# Refining a minibinder against a DJ-1/PfpI family protein

A tyrosine is the landmark of this site, offering a ring and a hydroxyl at the head of a run of acidic residues. It belongs to the target, a DJ-1/PfpI family protein from Erysipelotrichaceae. All structures and outcomes here are computed predictions, and none has been confirmed by experiment.

Target sequence: MKKAGVALAPGFEESETLYIVDVLRRCGIVCELTGWSEWVEGAHGVVVKADRLFDENDFSDTILILPGGYDAVDFMLENEALCAHLKERNRRGQWIGAMCAAPAVLDVCGILEGRKFTAYQGYEKKIRAQGFVDDIVVEDGNLITSRGPACAMHFAFAIADRFNETGKSVKKRMLFDHTFPKEGQK

Starting binder, a 70-residue minibinder: ELTVFEAIRIFRRRLRRSGGRDGVGALASLPPAQVARLKSFYQDSDDPFMSDRSRRFYERVFAEYARRNR

Predicted starting complex, target first:
């Protein structure tokens, strides 16, 4: 059974986390928040209940997705069990998603070496890996990355497209294309 | 030479090992140049993602570090 896990670390960026979960679930994808406690407070004070606790030995998720949030990234950077899990996921060719500040976690774990990726503004100057691409979503094999909070729906739909073909219709129902003024007519 | 995120990992692992009670000792485990980079990173006023609690914690730790290493 194909499913997505979304890391719910203390200090998670609410907009990124909840857009990912919301879009994937609308696309008919089983998507679960995997946290380090039952109730987790985000960067802006929104408290969210985890669907399950993080288990470093559970490789049943088709993709594990790391949202940003500065405090959440600090927590994940220190977390030895998460790093070991991510390395093993990568070795198996299982999917990894990370956006905003979270690609720094992948970099510290050695996962970004030789890979194309993106991250939050300025992070290309602060991480070791050299394959930064200035694009809203960057995909390289089993790795998918995105930039900032406003990119979260683009990131989520790019992930959903790897599971099934519902994204186009879900975009229409969510009025995705109406979120930006059109420059002239196309 | 460590990136700022590699240095954060070392600092936070050492801090956790002290039960959260020895932030200055955790910083002192890094070369002074790395401590300076961490300080600059955490004092970036344009980073909207840091909580007020975390900001105050780092302010206190860096101030005490400076006093002990004067």
């Amino acid at each position: 059974m194909k499913k997505a896990g979304v890391a719910l670390a203390p200090g998670f960026e609410e907009s990124e986390t909840l857009y990912i979960v919301d879009v994937l679930r609308r696309c008919g994808i089983v998507c679960e928040l995997t946290g380090w406690s039952e109730w987790v407070e985000g960067a802006h004070g929104v408290v969210v209940k985890a669907d399950r606790l993080f288990d470093e030995n559970d490789f049943s998720d088709t993709i594990l997705i790391l949202p940003g949030g500065y405090d959440a990234v600090d927590f994940m950077l220190e977390n030895e069990a998460l790093c070991a899990h991510l390395k093993e996921r990568n070795r198996r060719g299982q999917w990894i998603g990370a956006m905003c500040a979270a690609p720094a976690v992948l970099d510290v774990c050695g996962i970004l070496e030789g890979r194309k990726f993106t991250a939050y503004q300025g992070y290309e100057k602060k991480i070791r890996a050299q394959g930064f691409v200035d694009d809203i979503v960057v995909e390289d094999g089993n790795l998918i990355t995105s930039r900032g909070p406003a990119c979260a729906m683009h990131f989520a739909f790019a992930i959903a497209d790897r599971f099934n073909e519902t994204g186009k219709s879900v975009k229409k129902r969510m009025l995705f294309d109406h979120t930006f003024p059109k420059e002239g007519q196309k | 030479e460590l990136t700022v995120f590699e240095a954060i990992r070392i600092f936070r692992r050492r801090l956790r090992r002290s039960g959260g009670r020895d932030g200055v000792g955790a910083l002192a485990s890094l070369p002074p140049a790395q401590v300076a980079r961490l300080k600059s990173f955490y004092q970036d006023s344009d980073d909207p993602f840091m909580s007020d609690r975390s900001r105050r914690f780092y302010e206190r730790v860096f101030a005490e570090y400076a006093r002990r290493n004067r």

Each design adds substitutions to the parent sequence, meaning the best binder so far, and is compared with it.

## Helices 1 and 3 around the target's Lys126

The first design combines E1D, V4R, F5L and R13I. In the parent sequence, Glu1 hydrogen-bonds through its backbone to target Arg128, Val4 touches target Lys126, and Arg13 pairs with target Glu80. Binder Phe5 nestles among the target's Leu77, Ala104, Tyr123, Lys126 and Ile127. The calculation strongly disfavors this design and cannot place it reliably. A smaller side chain at position 5 may underfill that largely nonpolar pocket, though any of the substitutions could contribute.

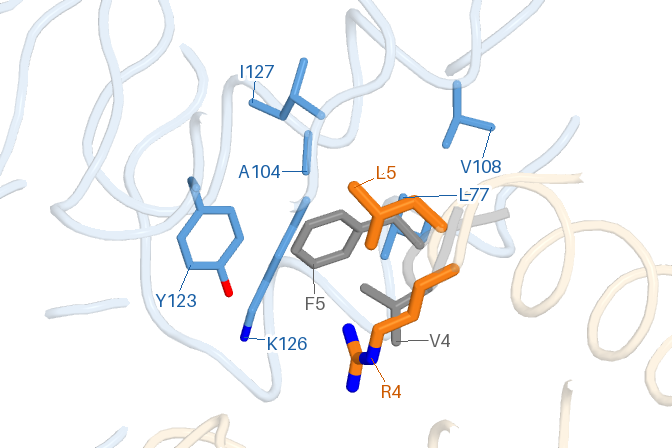
F5L and V4R near target Leu77, Tyr123 and Lys126, with old side chains gray, new ones orange and target residues blue. Only one of the repeated predictions is pictured each time, with dashes for its possible hydrogen bonds; a bond that most other predictions lack is treated as absent in the text.

K39R and F41H alter helix 3, where binder Lys39 has no lasting contact and Phe41 rests against target Tyr70 and Lys126. The pair is predicted to strengthen binding, and both enter the parent sequence. His41 still touches Tyr70 and now hydrogen-bonds to Lys126, which a phenyl ring cannot do. Arg39 makes no regular contact, but the two effects are not separated.

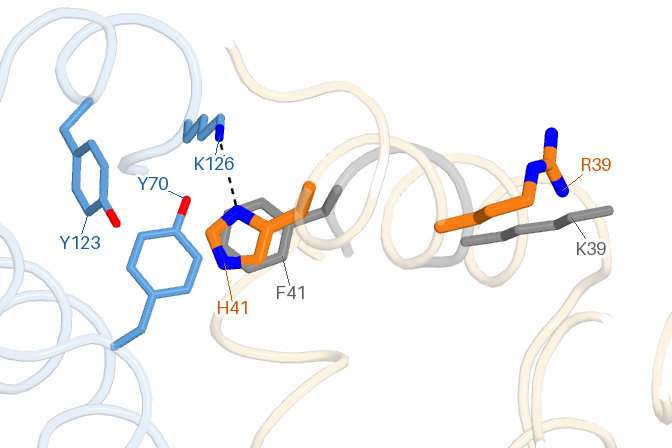
F41H and K39R with target Tyr70, Tyr123 and Lys126.

Next come R12Y and P48K. Binder Arg12 lies against target Asp74 and forms a salt bridge with target Glu78, while Pro48 has no steady partner. Predicted binding weakens. Tyr12 keeps the packing without the salt bridge, and Lys48 gains a backbone hydrogen bond to target His44. Binder Arg13 also stops packing against Glu78, so the ring may sit poorly on this acidic surface.

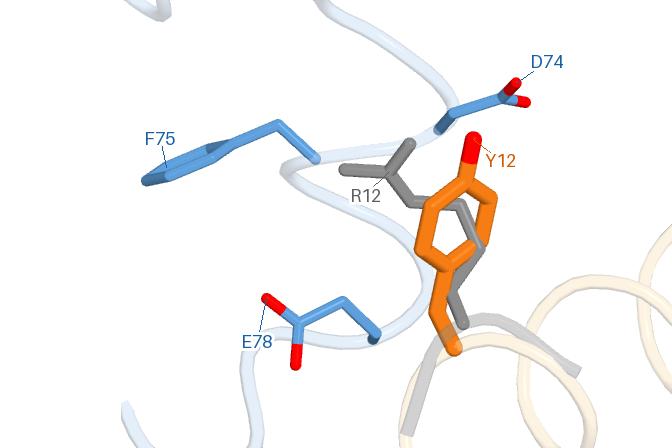
R12Y beside target Asp74, Phe75 and Glu78.

I8R replaces a binder isoleucine resting on target Leu77, and A66R changes a residue outside the interface. This design is disfavored by the calculation. Arg8 bridges to target Asp74 and hydrogen-bonds to the backbone of target Tyr70, yet binder Phe5 loses Leu77 and binder Arg16 loses its salt bridge to Glu78. The new bonds may come at the expense of the helix's overall fit.

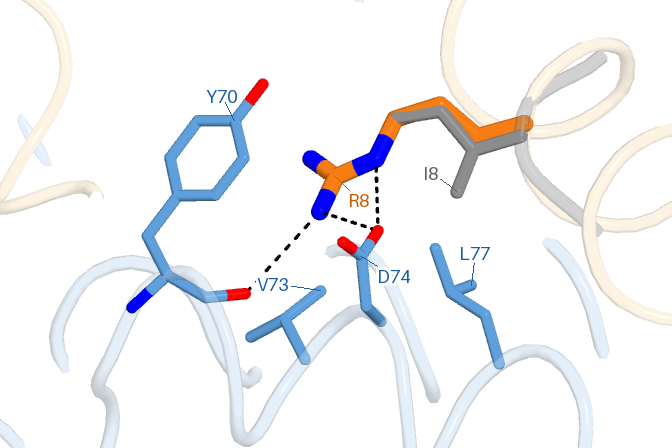
I8R among target Tyr70, Val73, Asp74 and Leu77.

A7V, at a position with no steady contact, accompanies H41F, which removes the histidine touching target Tyr70 and bonded to target Lys126. Predicted binding hardly moves, and the parent sequence stays. Phe41 simply packs against Lys126. This reversal cautions against crediting the earlier gain to the histidine's hydrogen bond alone.

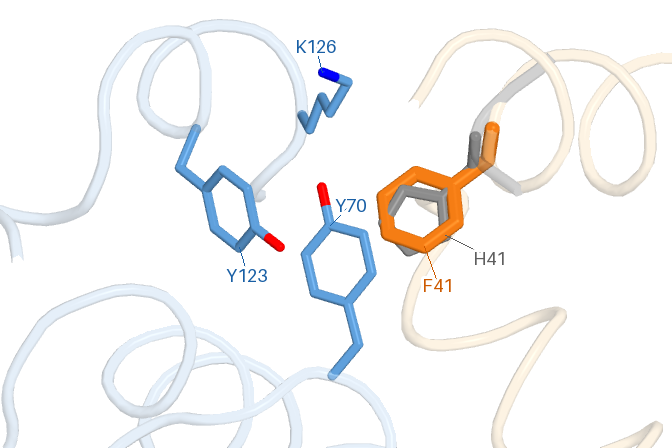
H41F with target Tyr70, Tyr123 and Lys126.

G23P, D44E, S45R and P48D change binder residues that make no regular contact, apart from Ser45 grazing target Tyr70. The result is predicted to bind more tightly and becomes the parent sequence. Glu44 forms a salt bridge with target Lys126, Arg45 lies on Tyr70 and pairs with target Asp74, and Asp48 makes a backbone hydrogen bond to target His44. Longer side chains reaching opposite charges plausibly outweigh binder Tyr58's lost bond to Asp74, although no substitution is isolated.

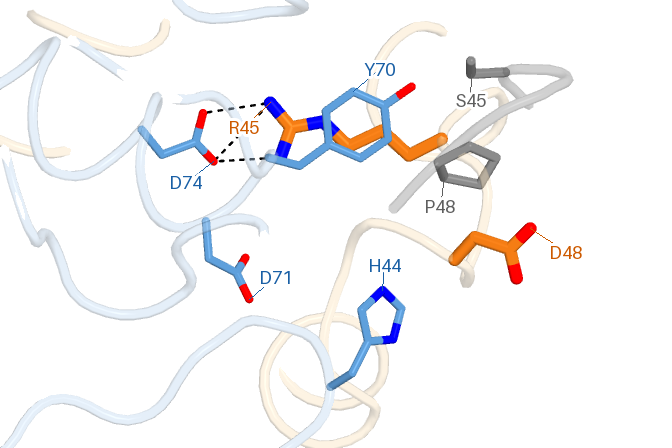
S45R and P48D near target His44, Tyr70, Asp71 and Asp74, with the old binder laid onto the new pose.

## The target's Leu77 and its neighbors

L2Y and R9S replace binder Leu2, which brushes target Arg128, and Arg9, which lies across target Leu77 and Val108. The calculation shows no clear preference, so neither is kept. Tyr2 remains peripheral, while Ser9 gives up Val108 and hydrogen-bonds to the Leu77 backbone. A long side chain seems unnecessary at position 9.

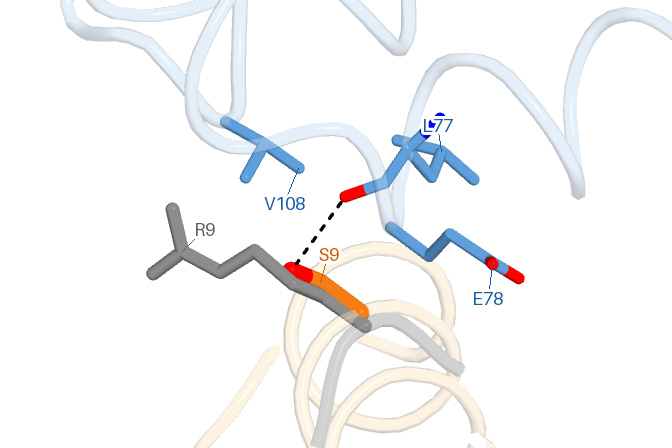
R9S beside target Leu77, Glu78 and Val108.

Another design carries F5P, E44L, R45Q and F49L. Binder Phe5 fills its pocket, Glu44 and Arg45 pair with target Lys126 and Asp74, and Phe49 touches the target's Glu13, Tyr70, Tyr120 and Pro149. Together the substitutions are predicted to weaken binding. Both salt bridges disappear, Pro5 misses target Tyr123 and Ile127, and Leu49 trades Pro149 for target Cys100. Lost packing and lost charge pairing could each matter.

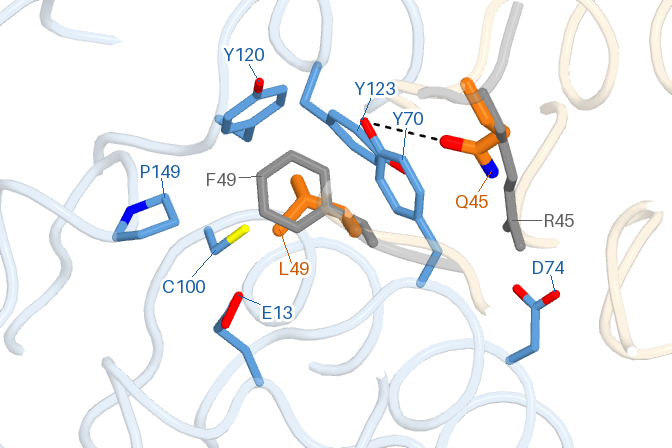
F49L and R45Q with target residues including Tyr70, Asp74, Cys100 and Tyr120.

R9A trims the binder arginine over target Leu77 and Val108, while R12E reverses the charge that pairs with target Glu78. Binding is predicted to stay about level, and the parent sequence is retained. Ala9 still touches Leu77. Glu12 packs against target Asp74 and Glu78 despite sharing their charge, and binder Tyr42 and Ser51 lose hydrogen bonds. The contacts do not explain this tolerance, but the salt bridge at position 12 appears dispensable here.

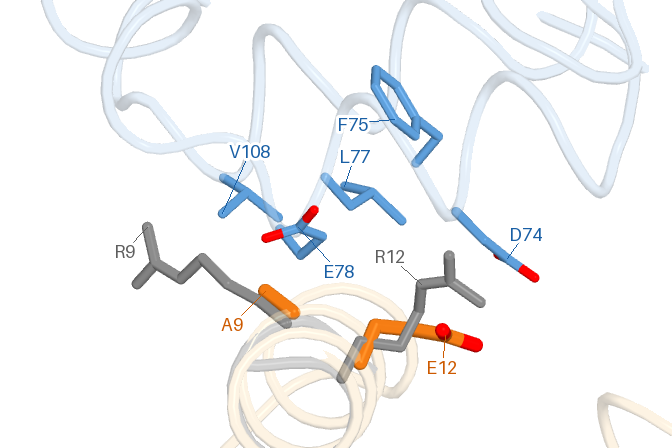
R12E and R9A with target Asp74, Leu77, Glu78 and Val108.

R13V and H41E follow. Binder Arg13 bonds to the backbone of target Glu78 and bridges to target Glu80, and His41 hydrogen-bonds to target Lys126. This design is neither favored nor disfavored, and is set aside. Val13 keeps only packing on Glu78, whereas Glu41 forms a salt bridge with Lys126. The changes may offset each other, or both positions may be permissive.

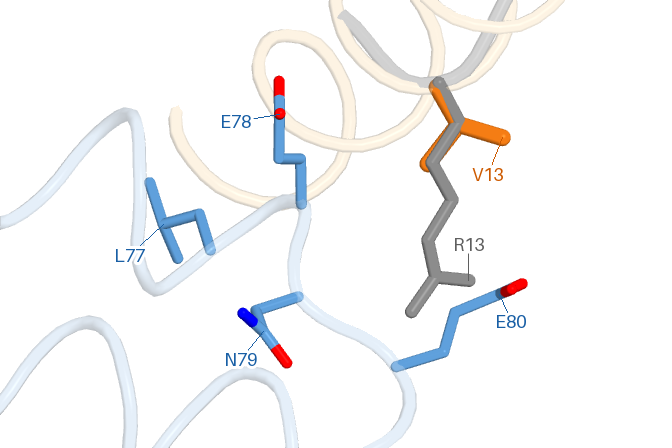
R13V near target Leu77, Glu78, Asn79 and Glu80.

F5I changes the binder's ring in the pocket beside target Leu77, and D46L replaces an aspartate skimming target Tyr70. The design is predicted to bind more weakly. Ile5 reaches the same pocket residues and adds a backbone hydrogen bond to target Lys126, while Leu46 has no steady contact. Binder Glu6 now approaches the like-charged target Asp107, which suggests that a branched side chain seats the helix differently.

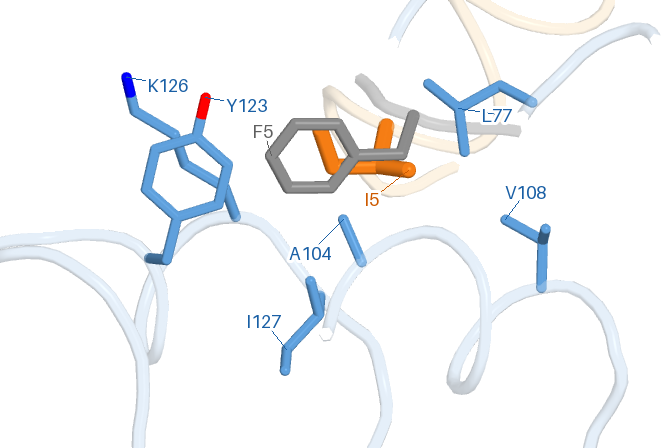
F5I among target Leu77, Ala104, Tyr123, Lys126 and Ile127.

E1M, R13I, R16K and R45H come together. Binder Glu1 holds target Arg128 through its backbone, Arg13 and Arg16 pair with the target's Glu78/Glu80 patch, and Arg45 pairs with target Asp74. Predicted binding is essentially unchanged, as is the parent sequence. Met1 keeps the backbone bond, Ile13 packs on both glutamates, Lys16 only grazes Glu78, and His45 stays on target Tyr70. The salt bridges vanish at little net cost, perhaps because exposed charges are already well served by water.

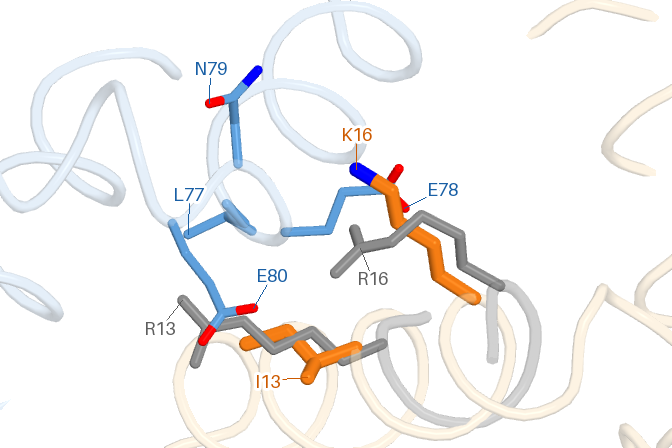
R13I and R16K with target Leu77, Glu78, Asn79 and Glu80.

L2W, F5Q, I8F and R16Y all fall on the binder's first helix or just before it. Leu2 brushes target Arg128, Phe5 occupies the pocket, Ile8 touches target Asp74 and Leu77, and Arg16 bridges to target Glu78 and Glu80. The calculation heavily disfavors the combination and yields no trustworthy arrangement of the complex. A polar glutamine in the pocket and crowding at position 8 are possible causes.

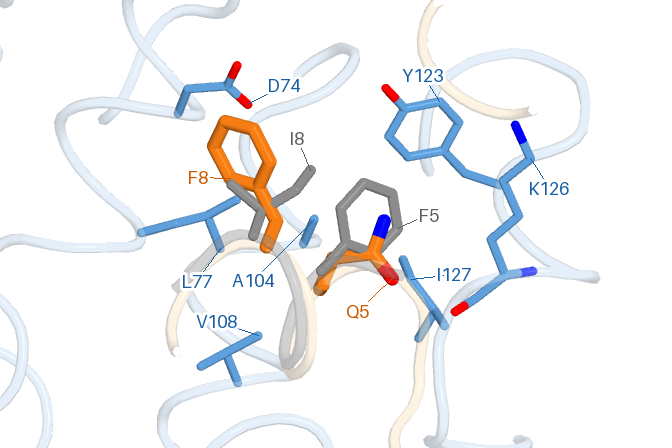
F5Q and I8F near target Asp74, Leu77 and Tyr123, with the variant laid onto the earlier design's pose.

## The acidic face from the target's Asp71 to Glu80

E1W, I8K, R12Y and R16Y replace the binder's Glu1 beside target Arg128, Ile8 on target Asp74 and Leu77, and the arginines at 12 and 16 that pair with target Glu78. Much weaker binding is predicted. Trp1 keeps its backbone bond, Lys8 bridges to Asp74 and Tyr12 hydrogen-bonds to it, but Tyr16 has no steady contact and binder Arg9 leaves Leu77. As with Arg8, a new charge pair may not compensate for disturbed packing.

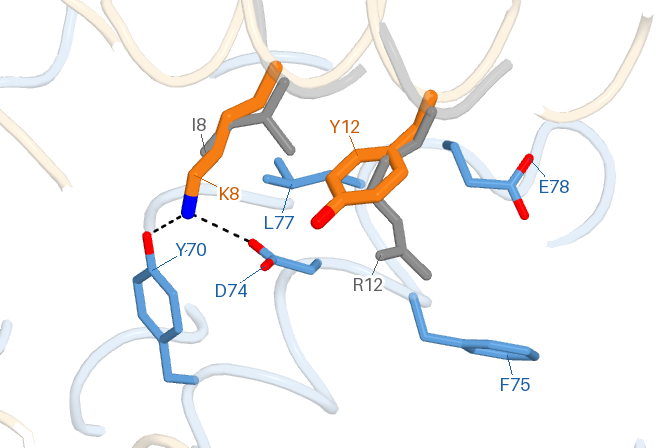
R12Y and I8K with target Tyr70, Asp74, Leu77 and Glu78.

Consider L2E, R12Y, R45T and S54H. Binder Leu2 lightly touches target Arg128, Arg12 and Arg45 pair with target Glu78 and Asp74, and Ser54 hydrogen-bonds to target Asp71. This set is disfavored by the calculation. His54 bonds to both aspartates, but Tyr12 and Thr45 keep only packing. Since other designs tolerate losing either salt bridge, added bulk at 12 or 54 may be the larger problem.

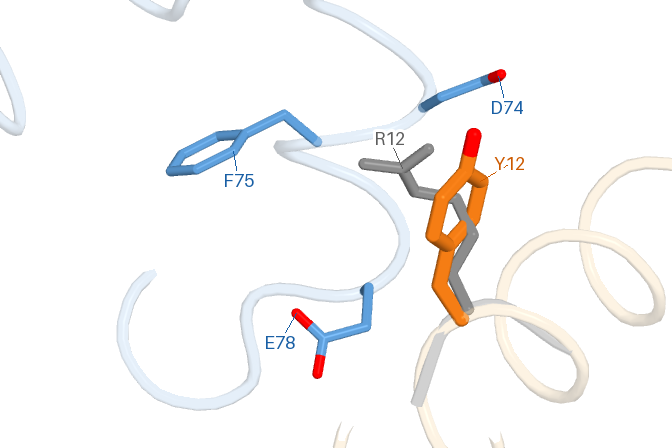
R12Y against target Asp74, Phe75 and Glu78.

Y42M and D46M replace binder Tyr42, hydrogen-bonded to target Asp74, and Asp46, at the edge of target Tyr70. The calculation favors this design, which becomes the parent sequence. Neither methionine makes much contact. Instead, binder Arg45 adds a salt bridge to target Asp71 and Asp48 bonds to and packs on Tyr70, while Phe49 leaves that ring. The gain is probably indirect, with helix 3 settling into a different fit.

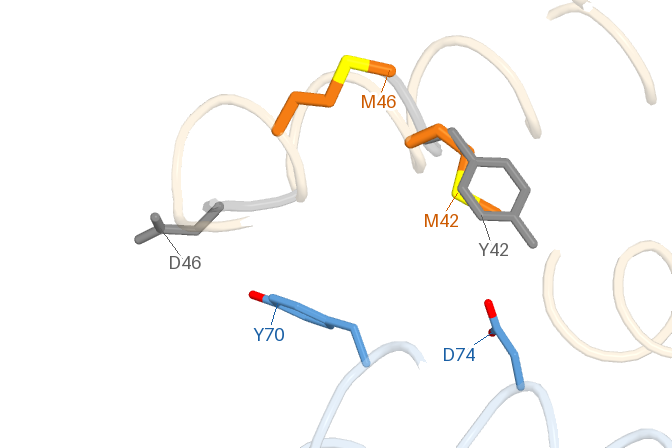
Y42M and D46M beside target Tyr70 and Asp74.

R12N and S54Y change the binder arginine spanning target Asp74 and Glu78 and the serine bonded to target Asp71. They are predicted to weaken binding sharply. Asn12 retains a hydrogen bond to the Asp74 backbone but no salt bridge, and Tyr54 merely packs against Asp71. Given the tolerance of Glu12, a large ring displacing serine's short hydrogen bond is a reasonable suspect, though it is not tested alone.

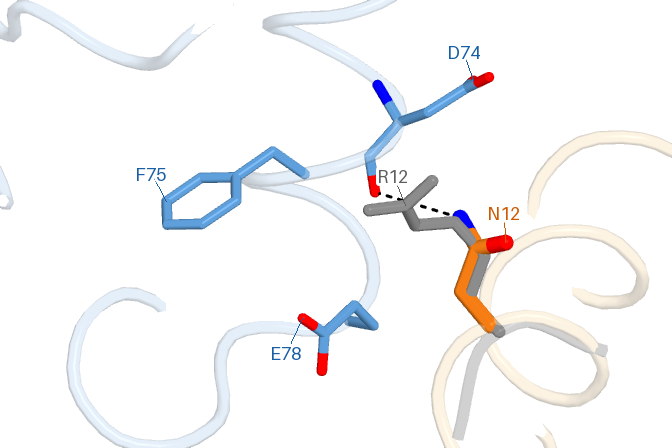
R12N near target Asp74, Phe75 and Glu78.

## What the target asks of a binder

The best design carries G23P, K39R, F41H, Y42M, D44E, S45R, D46M and P48D. It has a confidently modelled interface and is predicted to bind far more tightly than the starting binder.

Final sequence: ELTVFEAIRIFRRRLRRSGGRDPVGALASLPPAQVARLRSHMQERMDDFMSDRSRRFYERVFAEYARRNR

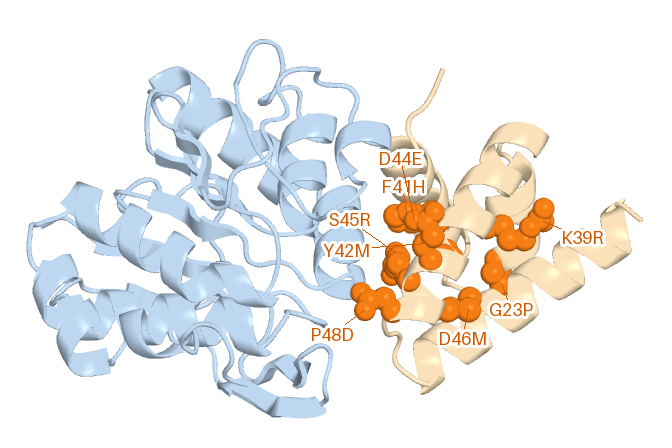
The final complex, with the target pale blue, the binder pale orange and side chains that differ from the start as orange spheres.

On helix 1, the predictions favor keeping Phe5 in the pocket formed by target Leu77, Ala104, Tyr123, Lys126 and Ile127, with compact, nonpolar Ile8 beside it. Every design altering either fares worse, although always with other substitutions present. Arginines at binder positions 12, 13 and 16 complement target Glu78 and Glu80, but their salt bridges look individually expendable, and position 9 accepts small residues.

On helix 3, where all the predicted gains include substitutions, the favored binder presents His41 and Glu44 to target Lys126, Arg45 to target Asp71 and Asp74, and Asp48 to target Tyr70 and Tyr120. Methionines at 42 and 46 seem to help indirectly, and small, polar Ser54 on helix 4 suits target Asp71. The predictions argue against long cationic side chains at 8, tyrosine at 12 or 16, and rings at 54, even where these make new contacts.